Engineer: The binder covers a patch of strands and loops, many of them bearing acidic side chains, on an Imm64 family immunity protein from Rummeliibacillus.

Target: MGNNICVGLVYDEFSSIQNELQNIIDYLIKIKTIIVNSKVALDEDGNEWIEKYSSNINCELLAKYYYGEINGSISNFNGAEQMPIKISIQKEKDFFGYIFYFDDIQLRKLFSIDEIEKIILDFIYELKSLSFTQFKYAFCDHDADVEYHPKRKKKIDKSYSLVYWPKKDQNLIIRNSWKIDGITQR

Starting binder: DDKDLLEALKLFSKLKKLPEDEAEFYKRGARGMIYKLHNVSEPSETFIEKAIDLLEGFKNFIIENAPDSEEKDEAIKILQNRIDEYKEKLKQ

Structure prediction before any mutation:
Amino acid sequence: MGNNICVGLVYDEFSSIQNELQNIIDYLIKIKTIIVNSKVALDEDGNEWIEKYSSNINCELLAKYYYGEINGSISNFNGAEQMPIKISIQKEKDFFGYIFYFDDIQLRKLFSIDEIEKIILDFIYELKSLSFTQFKYAFCDHDADVEYHPKRKKKIDKSYSLVYWPKKDQNLIIRNSWKIDGITQR
Amino acid sequence: DDKDLLEALKLFSKLKKLPEDEAEFYKRGARGMIYKLHNVSEPSETFIEKAIDLLEGFKNFIIENAPDSEEKDEAIKILQNRIDEYKEKLKQ
């Protein structure tokens, strides 16, 4: 039973959700990600699904419905070979986000905590550079979800091991107790 | 792996006189679990820990607020069975 290091990007502008997802997928392919499958929930309760076992991703479908997941493998992620990656598309009433799941065990075998933080921040910075519509904040923690609307800054700042607020002139990084060892407040 | 939770949600939708905001909170939590468990055989330890907390709260909410009915009893049973399963997994 393993844990994930999760990187989240949170947005409050739904008009860009399909195009942002396409940009993310194009980037992952550029860095040699092999897409394995995807699934999307067609109804709110999760009774009906479309599942594809194909490298072809339908971003319109994933952006349109209630919940989406994409599974793949990055051939070489900063020296980690065949890094499993999962992306979930999580939607709330007034905001949405993408959660990237990296294998905690593989990263910790190869890298120190400080190196993992740098890898995660560099990944976030690359995703920032791709955006048609800038994400409002990003975060990193174990097995985390899209939970907070960007207007709830005080709550967000205390809720994740790492929080990143993009700024025009300077980036704001908040560190709350960087714990990638599987121990977080419950 | 999500079929019992889907059934619990169906039973829950039939229960009457529940506080709306709290009912929606637990319904959304259960949906999130269903999404993540669909065609997944081995969820993470952190997921299981968070799931137990949610399911315990959901069960207690039903016990405390729903009028007696067969649907109530069955929903509680389903939730308790999943809680017991997850607690056993954490011991391994």

How does this four-helix minibinder sit there?

Analyst: Its second helix and the following loop lie against the target's Glu44, Asp45 and Trp49, while its third helix reaches the target's Met1 and Asp143. Every structure and outcome here is a prediction, and none rests on measured binding.

Engineer: With the starting binder as the current lead, what about Ile48 to Leu, Phe61 to Leu, Glu74 to Lys and Lys77 to Glu?

Analyst: Predicted affinity falls. The binder's Ile48 and Glu45 both lose contact with the target's Met1, perhaps because leucine branches differently. The other mutated positions make no lasting target contact.

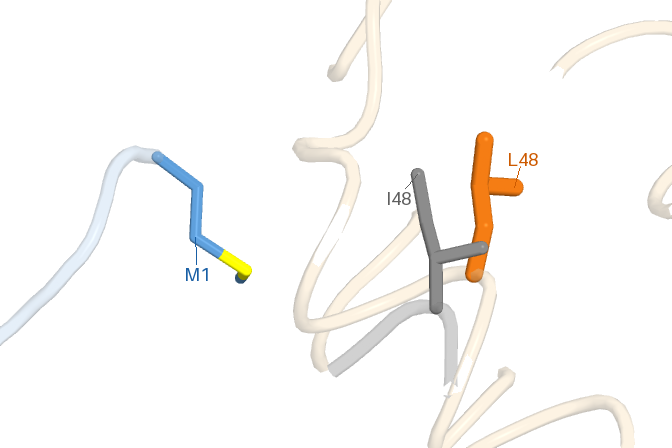
Ile48 to Leu near the target's Met1, with the old side chain gray, the new one orange and target residues blue. Here and below, any dashes link polar atoms that lie close in one sampled model; only those that persist from model to model count as bonds in the text.

Engineer: What happens with Leu9 to Ile, Arg31 to Met, Ser44 to Gln and Glu49 to Arg?

Analyst: There is a large predicted loss, and the binder has no reliable placement. Arg31 forms salt bridges with the target's Glu44 and Asp45 in the current lead. Uncharged methionine cannot, which may contribute.

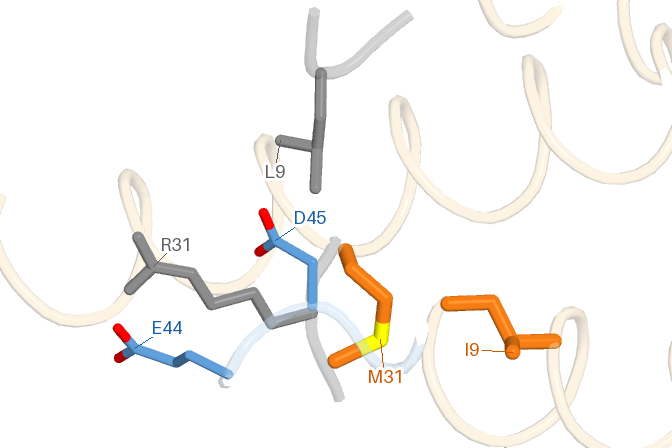
Arg31 to Met and Leu9 to Ile beside the target's Glu44 and Asp45.

Engineer: And Leu9 to Phe, Arg28 to Leu, Glu49 to Ala and Lys89 to Leu?

Analyst: That scores far below the current lead, with the binding mode uncertain. Phenylalanine may crowd the target's Asp45, which Leu9 rests against, and replacing Arg28 removes a positive charge near the target's Glu92.

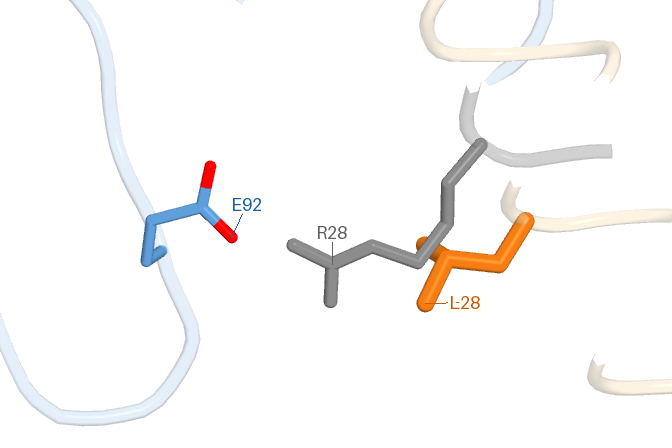
Arg28 to Leu near the target's Glu92, with the variant overlaid on the earlier pose.

Engineer: Suppose Leu9 to Phe comes with Ser44 to Lys, Glu45 to Asp and Glu49 to Lys.

Analyst: The predicted effect is strongly negative, and no dependable arrangement emerges. Ser44 only grazes the target's N-terminus, and Glu45 touches its Met1. Positions 9 and 49 change in all three of these large losses, so neither can be singled out.

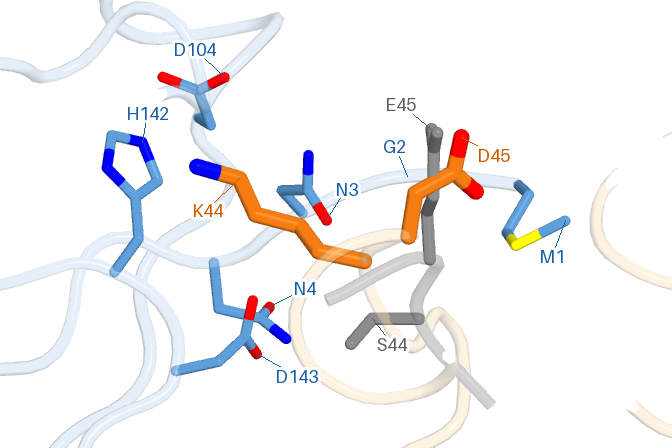
Ser44 to Lys and Glu45 to Asp near the target's Met1, Asn3 and Asp143, superimposed on the earlier pose.

Engineer: How do Asp1 to Met, Glu45 to Lys and Ile48 to Leu fare?

Analyst: The variant is inferior by the score. The new methionine meets the target's Asn47, but positions 45 and 48 let go of the target's Met1. The binder's Leu6, Leu9 and Arg31 also lose packing against the target's Asp45 and Asn47.

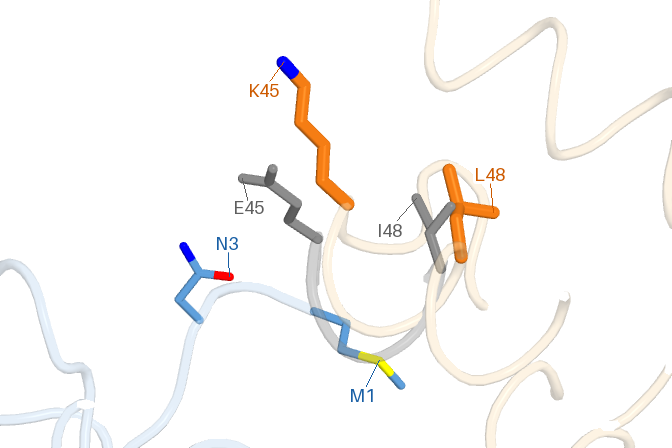
Glu45 to Lys and Ile48 to Leu by the target's Met1 and Asn3.

Engineer: What about Lys10 to Glu, Tyr35 to Met and Lys36 to Gln?

Analyst: Predicted affinity falls sharply, and the placement is doubtful. Tyr35 nestles among the target's Ala41, Glu44, Gly46, Trp49 and Tyr67 and hydrogen-bonds to the Glu44 backbone. Methionine lacks both ring and hydroxyl, while glutamine cannot keep Lys36's salt bridge to the target's Asp145. Either could matter.

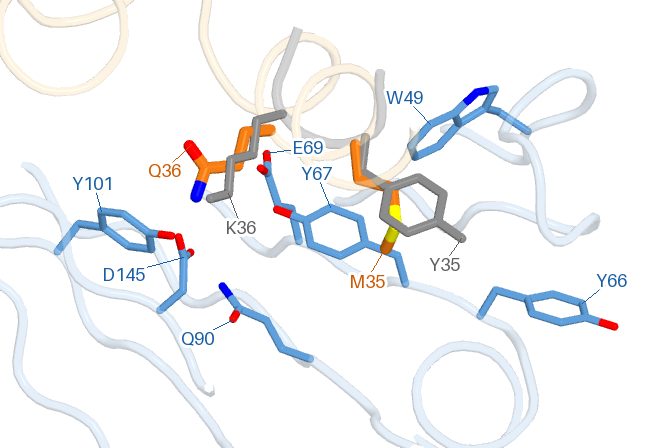
Tyr35 to Met and Lys36 to Gln near the target's Trp49, Tyr67 and Asp145, overlaid on the earlier pose.

Engineer: Take Arg31 to Leu, Ile34 to His, Ile48 to Phe and Lys89 to Val.

Analyst: This trial is far inferior by the score and yields no trustworthy complex. Arg31's charge is gone again, and rings replace the isoleucines that lie against the target's Gly46 and Met1, possibly fitting poorly.

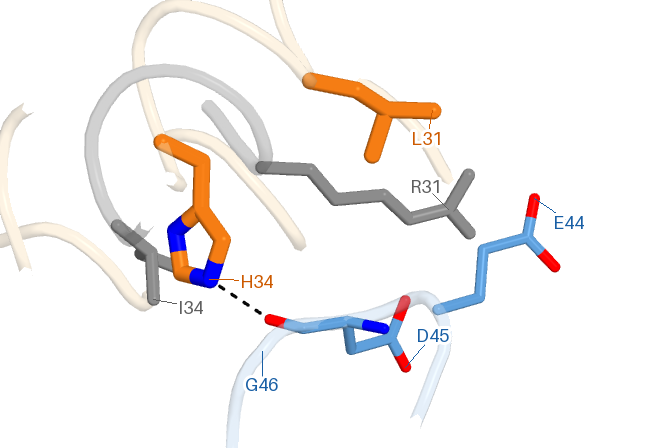
Arg31 to Leu and Ile34 to His facing the target's Glu44, Asp45 and Gly46.

Engineer: And Asp2 to Phe, Leu6 to Val, Asn39 to Gly and Glu45 to Lys?

Analyst: It scores about level, so the current lead stays. Position 6 shifts from the target's Asn47 to its Asp45. Asn39's hydrogen bond to the target's Glu51 disappears, as do Glu45's contact with the target's Met1 and some other packing. Those contacts seem dispensable, at least in this combination.

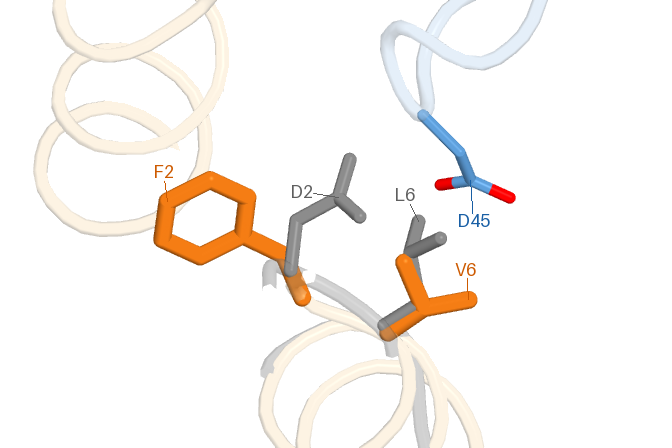
Leu6 to Val and Asp2 to Phe with the target's Asp45, the old binder overlaid on the new pose.

Engineer: What comes of Ile34 to Ala, His38 to Arg, Val40 to Glu and Glu49 to Gln?

Analyst: A heavy predicted loss, with no convincing docking. His38 hydrogen-bonds to the target's Trp49 and Glu51 and lies against its Lys39. Longer, positively charged arginine probably cannot reproduce that fit, though the other mutations may share the responsibility.

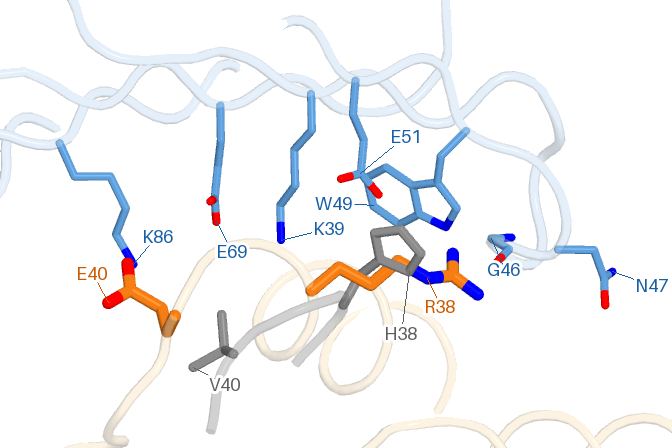
His38 to Arg and Val40 to Glu near the target's Lys39, Trp49 and Glu51, superimposed on the earlier pose.

Engineer: What if Glu45 to Lys, Ile48 to Leu and Glu74 to Lys come together?

Analyst: The predicted effect is negative. Positions 45 and 48 again release the target's Met1. Every variant with Leu48 scores lower, whereas Lys45 also appears in a neutral trial, which casts suspicion on the leucine without isolating it.

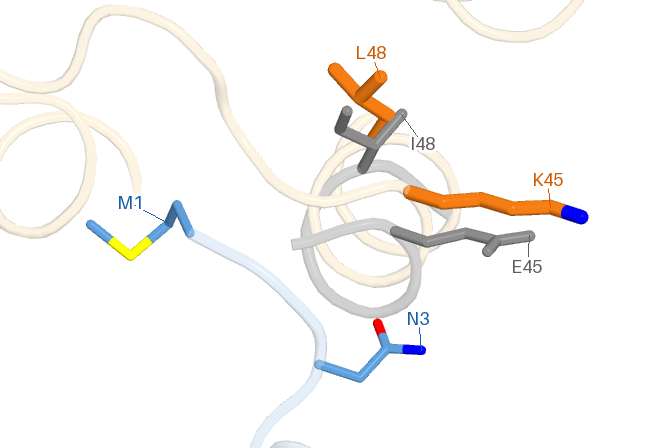
Glu45 to Lys and Ile48 to Leu alongside the target's Met1 and Asn3.

Engineer: How about Asp2 to Tyr, Leu9 to Trp and Ile48 to Lys?

Analyst: These score below the current lead. Tyr2 hydrogen-bonds to the target's Gly46 backbone and Trp9 to its Asp45. However, Arg31 loses its salt bridge to that aspartate and position 48 leaves the target's Met1, apparently outweighing the new bonds.

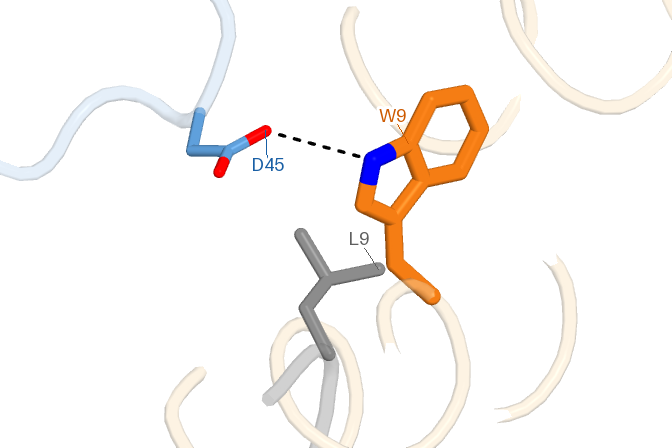
Leu9 to Trp beside the target's Asp45.

Engineer: And Leu6 to Val, Asp21 to Glu, His38 to Pro and Asp84 to Asn?

Analyst: Predicted affinity drops steeply, leaving the binder's position unresolved. Proline cannot make His38's side-chain hydrogen bonds, and it constrains a backbone that bonds to the target's Lys39. That is a likelier cause than Val6, which appears in the neutral trial.

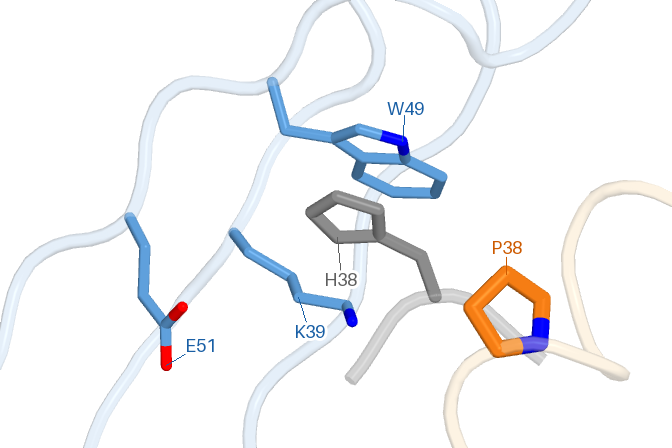
His38 to Pro by the target's Lys39, Trp49 and Glu51.

Engineer: What do Lys10 to Arg, Gly32 to Leu and Glu85 to Lys do?

Analyst: They bring a predicted gain, and this variant becomes the current lead. Where glycine has no side chain, Leu32 reaches the target's Tyr67, Gln90 and Asp145. Arg28 also engages the target's Glu92 and Lys91 backbone, though some packing around its Asp45 and Asn47 goes. Arg10 and Lys85 make no stable target contact, so leucine filling a gap is a plausible explanation, but it is not tried alone.

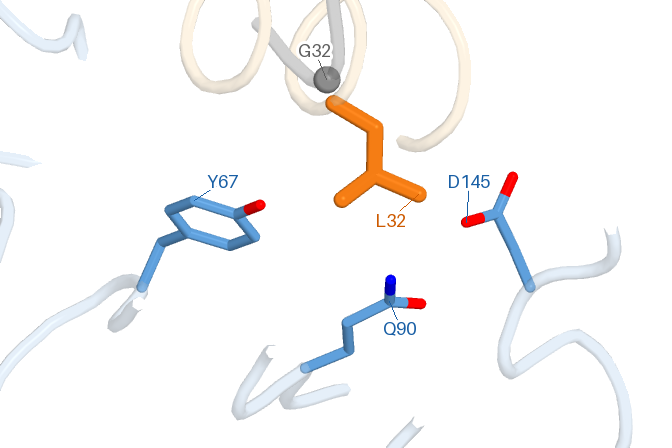
Gly32 to Leu with the target's Tyr67, Gln90 and Asp145.

Engineer: From there, what about Phe25 to Tyr, Arg28 to Lys and Tyr35 to Pro?

Analyst: The result is far inferior by the score, with no credible binding mode. Proline removes Tyr35's extensive contacts and may distort the helix. Lysine keeps Arg28's charge but perhaps not its reach to the target's Glu92.

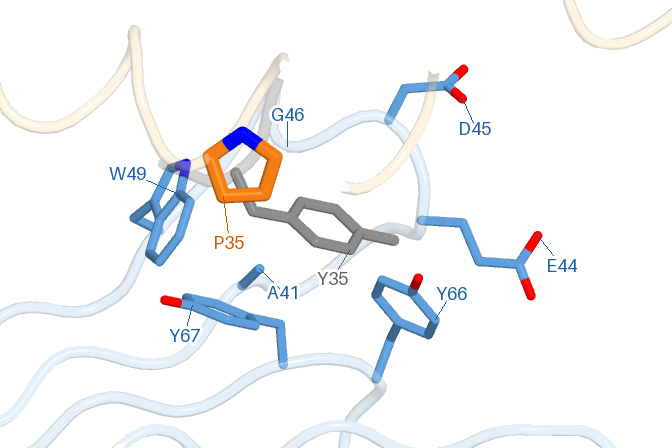
Tyr35 to Pro near the target's Ala41, Glu44, Trp49 and Tyr67.

Engineer: And Phe25 to Gln, Arg28 to Gly and Ile34 to Ala?

Analyst: There is a predicted loss. Glycine gives up Arg28's salt bridge to the target's Glu92 and hydrogen bond to its Lys91 backbone. Arg31's bridge to the target's Asp45 also goes, so fewer charge pairs may explain it.

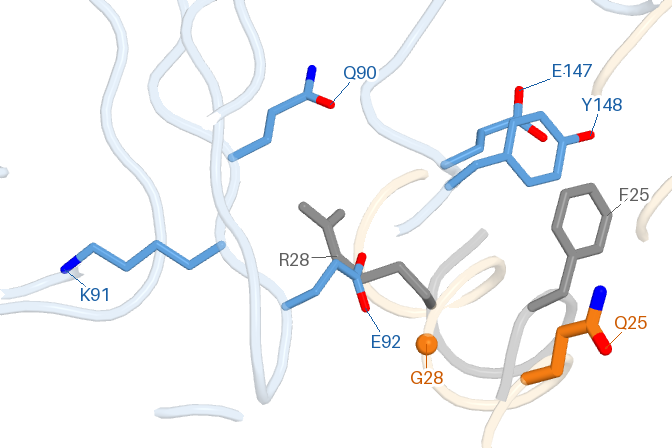
Arg28 to Gly and Phe25 to Gln near the target's Lys91, Glu92 and Glu147.

Engineer: What happens with Leu6 to Val, Phe25 to Tyr, Leu37 to Asn and Thr46 to Ser?

Analyst: Predicted affinity rises, and all four carry forward into the current lead. Tyr25 hydrogen-bonds to the target's Glu147, which phenylalanine only brushes. Ser46 hydrogen-bonds to the target's Asp143, where threonine merely rests against it. Hydroxyls suit carboxylates, so both may help, despite the loss of Arg28's bond to the target's Lys91. Val6 keeps its contact with the target's Asp45, and Asn37 has no persistent target contact.

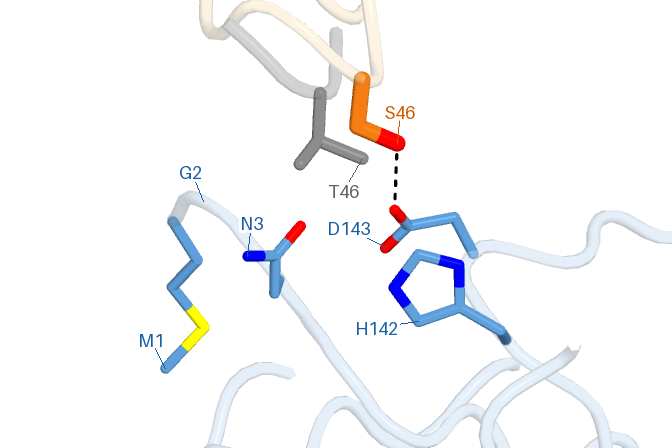
Thr46 to Ser near the target's His142 and Asp143.

Engineer: How do Asn39 to Leu, Ser44 to Lys and Lys50 to Asp compare?

Analyst: They score far below the current lead. Lys50 hydrogen-bonds to the target's Asp143 backbone, whereas aspartate puts a negative charge beside that acid, probably repelling it. Tyr25 and Ser46 lose their hydrogen bonds too. Leu39 trades a bond to the target's Glu51 for packing against its Lys39, Trp49 and Glu69.

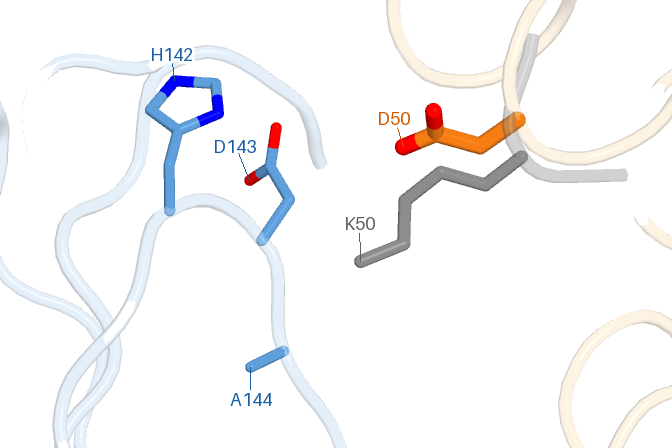
Lys50 to Asp by the target's His142, Asp143 and Ala144.

Engineer: And Val6 to Tyr, Arg28 to Met, Arg31 to Gln and Lys50 to Pro?

Analyst: The predicted effect is severely negative, and the complex cannot be modelled with confidence. Three positive side chains facing the target's Glu92, Glu44, Asp45 and Asp143 vanish together, and proline may also disrupt the third helix.

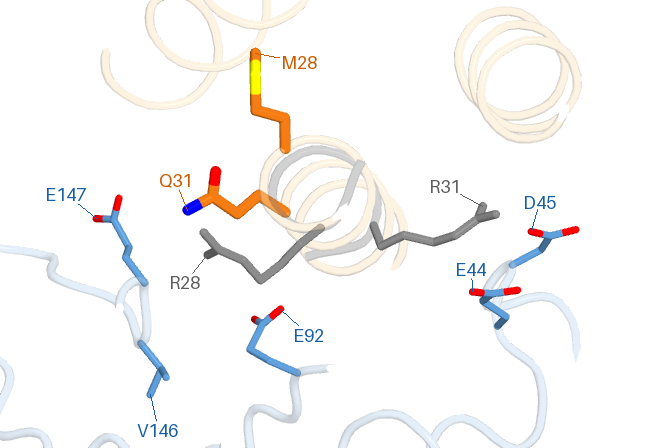
Arg28 to Met and Arg31 to Gln near the target's Glu44, Asp45 and Glu92, overlaid on the earlier pose.

Engineer: Which design is best overall?

Analyst: The one carrying Leu6 to Val, Lys10 to Arg, Phe25 to Tyr, Gly32 to Leu, Leu37 to Asn, Thr46 to Ser and Glu85 to Lys. It scores far above the start, with a confidently predicted interface.

Final binder: DDKDLVEALRLFSKLKKLPEDEAEYYKRGARLMIYKNHNVSEPSESFIEKAIDLLEGFKNFIIENAPDSEEKDEAIKILQNRIDKYKEKLKQ

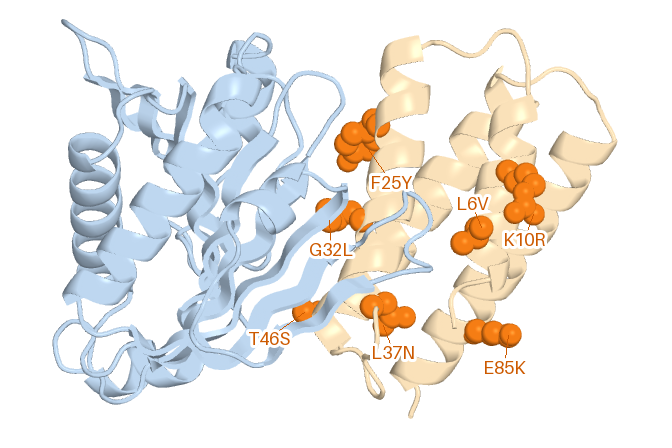
The whole final complex, target pale blue and binder pale orange, with side chains that differ from the start as orange spheres.

Engineer: So what does this target want from a binder?

Analyst: The predictions favor a snug core: the binder's Tyr35 against the target's Trp49 and Tyr67, Leu32 against that same tyrosine, and His38 bonding to the target's Trp49 and Glu51. Around it they favor positive side chains, with Arg28 facing the target's Glu92, Arg31 its Glu44 and Asp45, Lys36 its Asp145 and Lys50 its Asp143. Hydroxyls at binder positions 25 and 46 suit the target's Glu147 and Asp143.

They disfavor removing those charges, placing an acid at position 50, putting proline at contact positions, or replacing Tyr35, His38 or Ile48. Since the mutations always come in groups, each single-position preference remains an inference.